# Tuning a nanobody against a DUF4783 protein

The starting design was a nanobody that sat with all three of its binding loops, the CDRs, against a DUF4783 domain-containing protein from Sphingobacteriaceae. It covered a surface made mostly of strands and their connecting loops.

Target sequence: MIYFARHITTPKPKTNNPMKRWILTLLFALGFTLSHSQQKNYKPLLDTFLLHAQDNFKEIATEANDTSVFSPSKLQADIGNVKIARYPNVTTLNWIIPLKQSVDIQDMVKTFIKEHFSDTIHFKIVTDGTKKEGYKTTNIYELKDDEKPLVIFRTILYKGEKNNGNFTITIYGK

Starting nanobody: QVQLVESGGGLVQAGGSLRLSCAASGSSVRGKPMGWYRQAPGKQRELVAAILSPRLIVYADSVKGRFTLSRDNAKNTVYLQMNSLKPEDTAVYYCNVNFDFGYWGQGTQVTVSS

Predicted structure:
């Protein structure tokens, strides 16, 4: 939690003197270091998506047209896109995030898995691939169903540009 | 970013078989959900089969038991084996890598004569 209860005066450069502007910038950076940076917390949103899996995403799905497997979710994030995919006997929620914008979510997911899915009596975690191979997946299964995952986390890299790709979260409806 | 090339379509008699291929470049097919869709003239595009997870493959009811979807990671290629073909299977078949914002191939025509 970013705690920003104090009023912090931020000095701004008012002069064309390069040394003075440099010093003022350093003082601003030191003041910022003493306070926690504000960071978007995506865990409540992920919790909410997982909760909606229980009703097969019925409350947050928009109406599908006959020509598309995908429809937008009514519930969106401020990063990426959230789409509902309808397949025979399986509905998924898909949160697709450009890789360059996904570092905070990836860090949250690491903690999320440890806190919620490390119970090997109830869950099985299967990983595949590496970032060097251009993909990495972490599949979470309930032990009673080893064919349909509960959720899959994917890092996908495209050839060519550095950090070009997606981080995706796929949640399977019940 | 990702290029998909479908092949293997053609004209076949009812009861015959075809194997469609979807070769991918620009990204690996491994670990990704992907599917085959088809569209007949004047009809809506419909799902045929999809790989949703390593052990979860779904099929449209109209093709269950006749079509088999598989993946060859070494060739970066996905296949649709179509057996016991019927005239109603006539369509342009498309592959898609879901979750990469709907990358589609150009399609391959399958025509099943009676």
């Amino acid at each position: 939690m970013i705690y920003f209860a104090r009023h912090i005066t931020t000095p701004k450069p008012k002069t064309n003197n390069p040394m003075k502007r440099w010093i003022l910038t350093l003082l601003f950076a030191l003041g910022f270091t003493l306070s926690h940076s504000q960071q978007k917390n995506y865990k409540p949103l992920l919790d909410t998506f997982l909760l909606h899996a229980q009703d097969n995403f019925k409350e947050i799905a928009t109406e599908a047209n006959d020509t598309s497997v995908f429809s937008p979710s009514k519930l969106q994030a401020d990063i990426g896109n959230v789409k509902i995919a309808r397949y025979p006997n399986v509905t998924t929620l898909n949160w697709i995030i450009p890789l360059k914008q996904s570092v905070d979510i990836q860090d949250m997911v690491k903690t999320f898995i440890k806190e919620h899915f490390s119970d090997t009596i109830h869950f099985k975690i299967v990983t595949d691939g590496t970032k060097k191979e251009g993909y990495k997946t972490t599949n979470i299964y309930e032990l009673k169903d080893d064919e349909k995952p509960l959720v899959i986390f994917r890092t996908i890299l495209y050839k060519g540009e550095k950090n070009n790709g997606n981080f995706t979260i796929t949640i399977y409806g019940k | 970013q990702v290029q998909l090339v479908e092949s293997g379509g053609g004209l076949v008699q009812a009861g015959g078989s075809l194997r469609l291929s979807c070769a991918a470049s620009g990204s690996s097919v491994r670990g990704k959900p992907m599917g085959w869709y088809r569209q007949a003239p004047g009809k809506q595009r419909e799902l045929v089969a999809a790989i949703l997870s390593p052990r979860l493959i779904v099929y449209a009811d109209s093709v269950k038991g006749r079509f088999t979807l598989s993946r060859d990671n070494a060739k970066n290629t996905v296949y649709l084996q179509m057996n016991s073909l019927k005239p109603e299977d006539t369509a342009v078949y498309y592959c898609n890598v879901n979750f990469d914002f709907g990358y589609w191939g150009q399609g391959t025509q399958v025509t099943v004569s009676s």

Residues are numbered sequentially along each chain, not by an antibody scheme. All structures were computer-generated, and effects on binding were predicted from them rather than measured.

In CDR1, R30 formed a salt bridge with target D128, while the backbones of G26 and G31 hydrogen-bonded to target K159 and R154, respectively. CDR2 spread across target Y87, P88, V90 and Y172 and reached the target loop from D146 to P149. CDR3 set F99 against target F70, N94, I96 and R154, and the framework met target T67, P88 and Y158.

Each round made one or more swaps in the baseline, the best nanobody up to that point.

## Round 1: V58R and D100Y

Together, V58R in CDR2 and D100Y in CDR3 were predicted to diminish binding sharply. Valine had rested on target Y87 and P88; arginine left Y87, lay against P88 and V90, and hydrogen-bonded to the P88 backbone. Binder D100 had no stable partner, whereas tyrosine reached target F70 and I96. Losing a compact hydrophobic side chain may have outweighed that gain, but neither swap was tested alone.

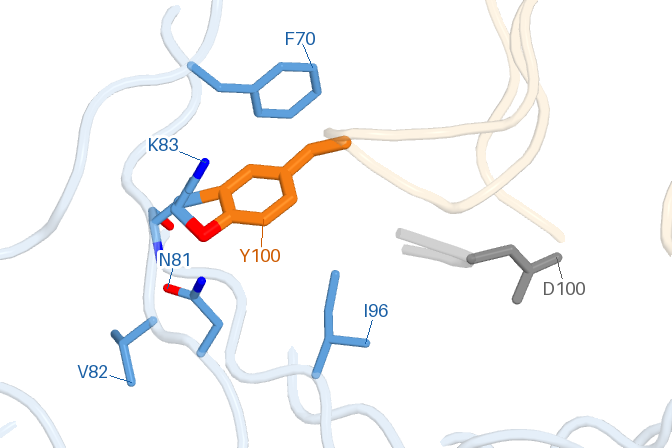
D100Y near target F70 and I96, with the old binder laid onto the new pose (old side chain gray, new one orange, target residues blue). Each close-up shows one of several predicted models, with close polar atoms joined by dashes; the text follows the consensus of the predictions, so the two can differ.

## Round 2: P33A and F99N

The predicted effect of P33A in CDR1 with F99N in CDR3 was neutral, so the baseline stayed. Proline had leaned on target R154, which alanine only grazed. Asparagine kept phenylalanine's contact with target F70, gave up N94, I96 and R154, and hydrogen-bonded to target Y87. The new polar interaction may have offset the lost packing.

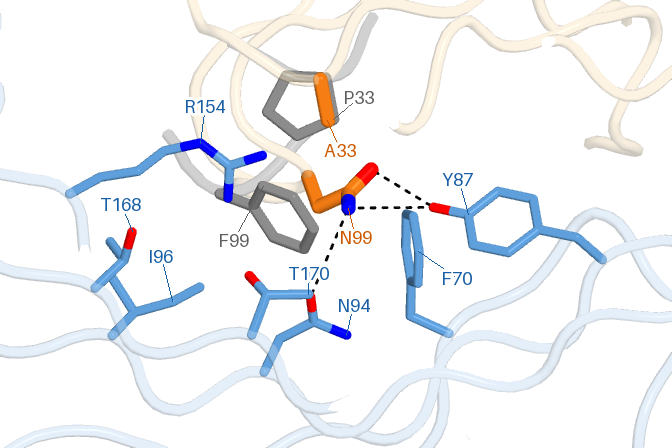
F99N and P33A among target F70, Y87, I96 and R154.

## Round 3: F101Y

F101Y in CDR3 left predicted binding essentially unchanged and was not kept. Phenylalanine had skimmed target K83 and N166, and tyrosine made similarly faint contact with target F70 and K83. An added hydroxyl probably had little to offer on such a loosely engaged ring.

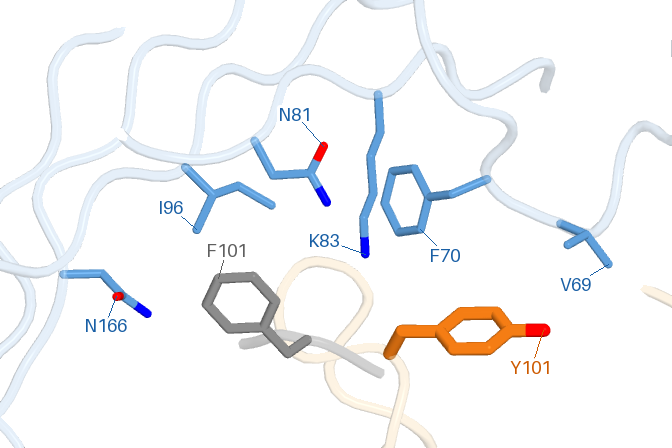
F101Y beside target F70, K83 and N166.

## Round 4: R30E and Y103N

Pairing R30E in CDR1 with Y103N in CDR3 had a negative predicted effect. Glutamate preserved arginine's packing and hydrogen bond with target Y135, but the salt bridge gave way to a negative charge near target D128 and E133. Binder position 103 had no consistent contact before or after. Elsewhere, binder N98 gained target I156 and binder L52 lost target V90. Repulsion between acids is the likeliest explanation, although Y103N may have contributed.

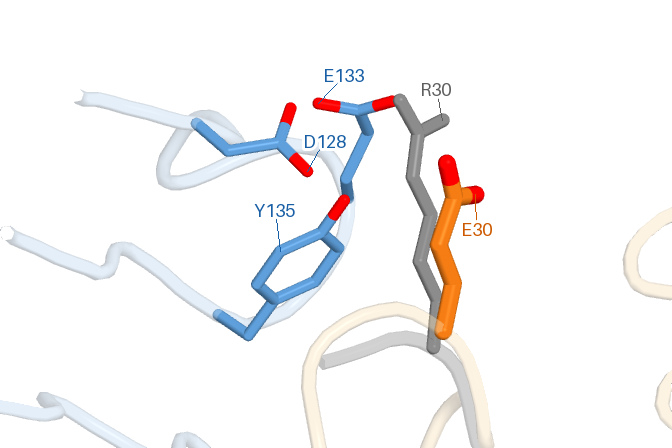
R30E with target D128, E133 and Y135.

## Round 5: S27L

With S27L in CDR1, predicted binding held level, and the swap was set aside. Serine and leucine both lay against target Y158. Several contacts appeared elsewhere, including binder L47 with target V69 and binder Y103 with target Y158, while binder A50 lost target Y87. The larger, greasier side chain brought some rearrangement but no clear advantage.

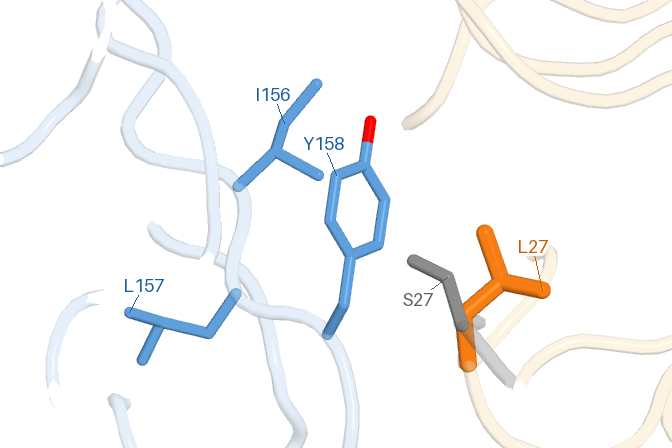
S27L alongside target I156, L157 and Y158.

## Round 6: F99W

F99W in CDR3 was predicted neither to boost nor to diminish binding, and the baseline stood. Tryptophan retained target F70 and I96 but not N94 or R154. As in round 2, the particular contacts of phenylalanine seemed replaceable.

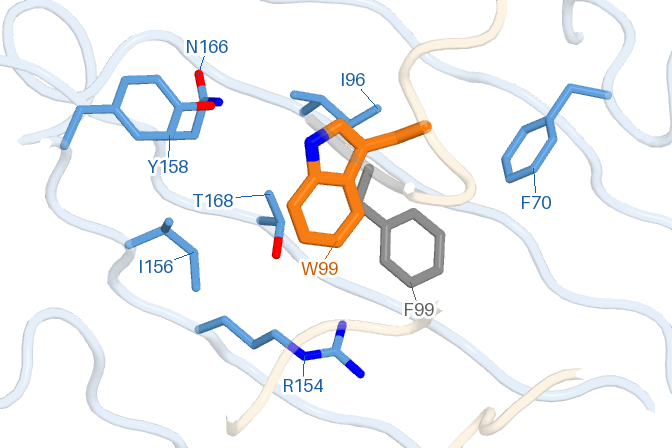
F99W near target F70, I96 and R154.

## Round 7: R55F

The predicted effect of R55F in CDR2 was strongly negative. Arginine had lain along target D146 and E147, forming a salt bridge with D146. Phenylalanine met target Y141 instead, and the hydrogen bonds from binder S53 to target E147 and binder G31 to target R154 disappeared. New interactions, including a salt bridge from binder R30 to target E133, did not compensate. This single swap suggests that arginine anchored CDR2 to the acidic loop.

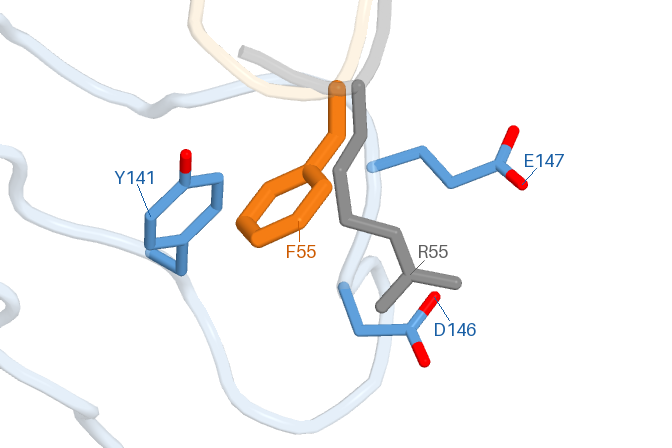
R55F with target Y141, D146 and E147.

## Round 8: S27G and P33L

S27G and P33L, both in CDR1, were predicted to diminish binding greatly. Glycine lost serine's contact with target Y158, while leucine stayed against target R154 as proline had. Binder V2, G26 and K32 also lost their interactions with target Y158, K159 and I156, respectively. Adding glycine and removing proline can each loosen a backbone, so the loop may have become less well organized.

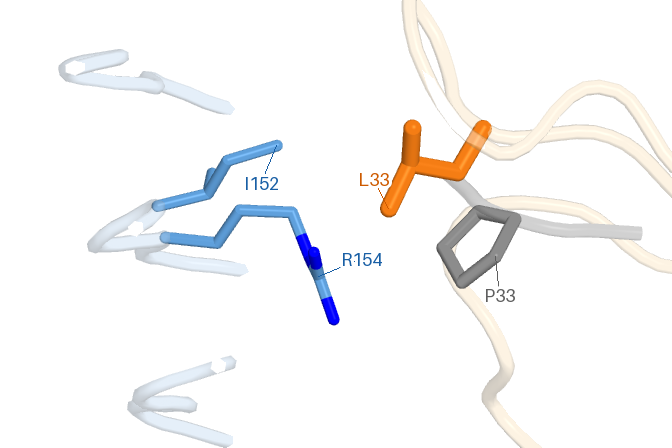
P33L next to target I152 and R154.

## Round 9: D100P

D100P in CDR3 was predicted to diminish binding. Proline reached target I96 and N166, where aspartate had held nothing steadily. However, binder V2 came away from target Y158, and the backbone hydrogen bond between binder G26 and target K159 was lost. Proline restricts backbone geometry, so it may have gained local packing by disturbing neighboring segments.

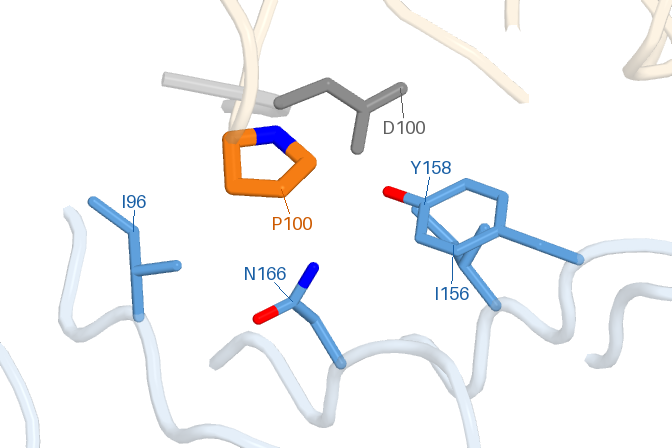
D100P among target I96, Y158 and N166.

## Round 10: A50P

For A50P in CDR2, the predicted effect was large and negative. Alanine had nestled against target Y87, but the variant could not be placed reliably on the target, leaving no new contacts to interpret. Proline lacks a backbone amide hydrogen and may have disrupted the strand leading into the loop.

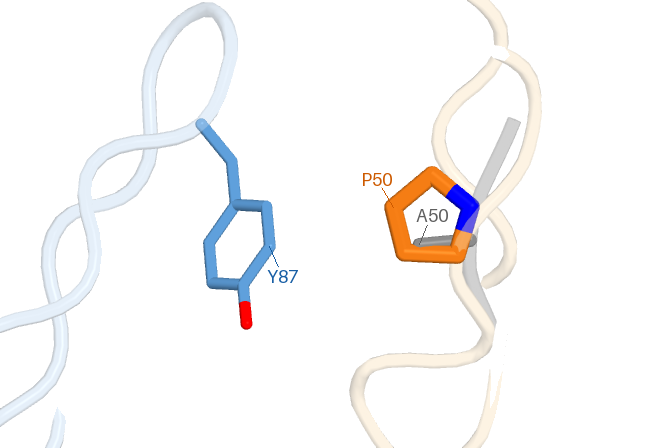
A50P and target Y87.

## Round 11: F101V

F101V in CDR3 made little difference to predicted binding and was not adopted. Valine settled against target F70, replacing phenylalanine's glancing contacts with target K83 and N166. Together with round 3, this suggested that the position was tolerant in this baseline.

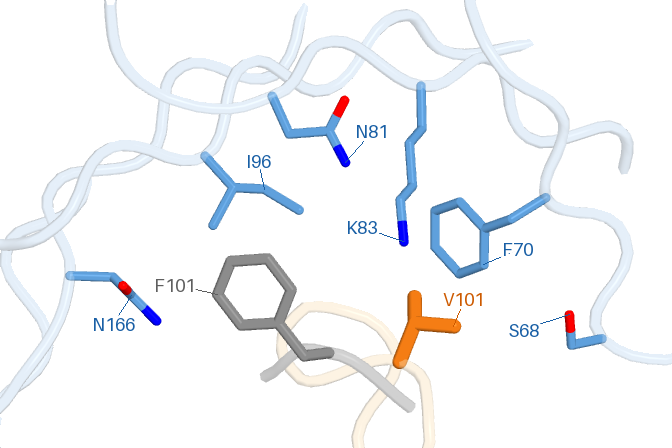
F101V near target F70, K83 and N166.

## Round 12: S27H and P54F

Combining S27H in CDR1 with P54F in CDR2 was predicted to diminish binding. Histidine kept serine's contact with target Y158. Proline had only brushed target N139 and Y141, whereas phenylalanine pressed against target V126 and Y141. Next door, binder S53 lost its hydrogen bond to the target E147 backbone. Proline may have shaped the turn supporting that bond, though the paired swaps leave the cause uncertain.

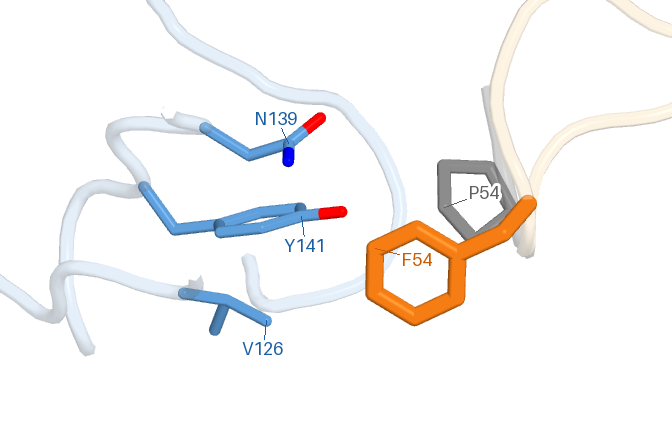
P54F beside target V126, N139 and Y141.

## Round 13: G31S and L52R

G31S in CDR1 plus L52R in CDR2 had a strongly negative predicted effect. Glycine's backbone had bonded to target R154, while leucine had covered target Y87 and V90 and bonded through its backbone to target Y172. The variant yielded no trustworthy arrangement, so its contacts could not explain the result. Crowding at the glycine site and a charge on a hydrophobic patch are both plausible causes.

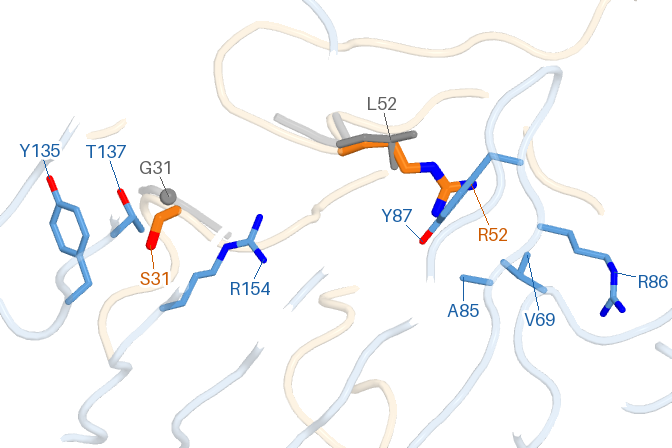
L52R and G31S near target Y87, Y135 and R154, with the variant laid onto the earlier design's pose.

## Round 14: K32H

K32H in CDR1 was predicted to boost binding, and this variant became the baseline. Both lysine and histidine lay against target I156, so the contacts alone did not explain the gain. A compact, mostly uncharged ring may suit that hydrophobic strand residue better than a flexible, charged chain, particularly with target R154 nearby.

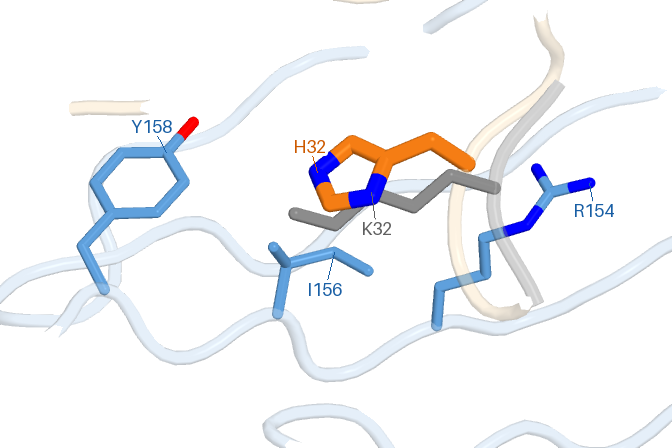
K32H with target R154, I156 and Y158.

## Round 15: S27M and F99L

Added to the K32H baseline, S27M in CDR1 and F99L in CDR3 had a positive predicted effect, and both were kept. In that baseline, serine had touched target Y158 and hydrogen-bonded to the target L157 backbone; methionine found no lasting partner. Phenylalanine had rested on target T168, whereas leucine met target F70 and Y87.

Binder L47 also shifted from target Y87 and P88 to V69, binder A50 left target Y87, and binder Y103 gained target Y158. Leucine may have fitted the aromatic pair better, but neither swap can be credited separately.

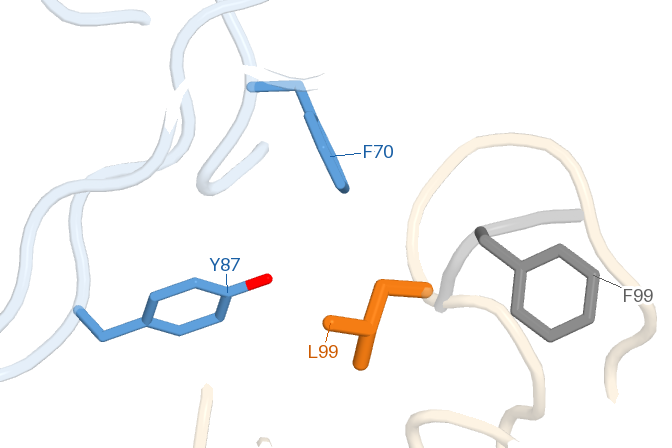
F99L at target F70 and Y87, with the old binder laid onto the new pose.

## The resulting design

The best design carried S27M, K32H and F99L. Together they were predicted to boost binding greatly over the start, and the interface was modelled with confidence.

Final nanobody: QVQLVESGGGLVQAGGSLRLSCAASGMSVRGHPMGWYRQAPGKQRELVAAILSPRLIVYADSVKGRFTLSRDNAKNTVYLQMNSLKPEDTAVYYCNVNLDFGYWGQGTQVTVSS

Binder H32 now lay against target Y135 as well as I156, and unchanged CDR3 residues were more engaged than at the start. Binder N98 hydrogen-bonded to target Y158, binder D100 formed a salt bridge with target K83, and binder F101 covered target I96, N166 and T168.

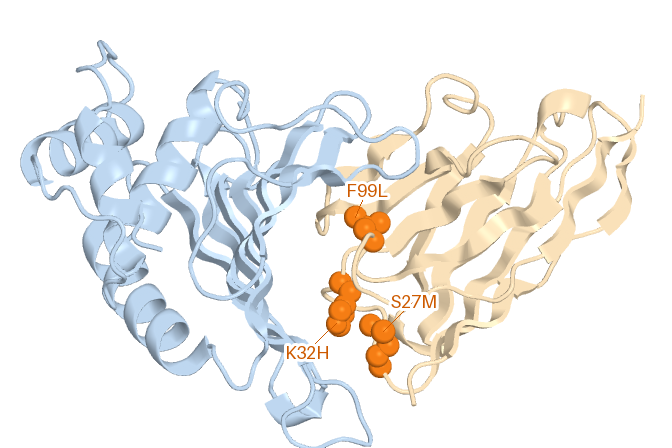
The whole final complex, with the target pale blue, the binder pale orange, and the side chains from S27M, K32H and F99L as orange spheres.

## What this target wants

The predictions favor arginines at binder positions 30 and 55, facing target D128 and D146, with the cleaner evidence at 55. They also favor keeping hydrophobic binder L52, L56 and V58 over the target surface around Y87, P88 and V90, although L56 was never varied and the others changed only in pairs.

In the binder's CDR1, histidine is preferred to lysine at 32, against target I156. Leucine at binder 99, against target F70 and Y87, is favored in combination with methionine at 27. Binder positions 27, 99 and 101 each tolerated several side chains.

The predictions argue against removing the arginines' charges, introducing proline at binder 50 or 100, and disturbing the hydrogen bonds made by binder G26, G31 and S53. They favor adding local packing only where those existing anchors survive.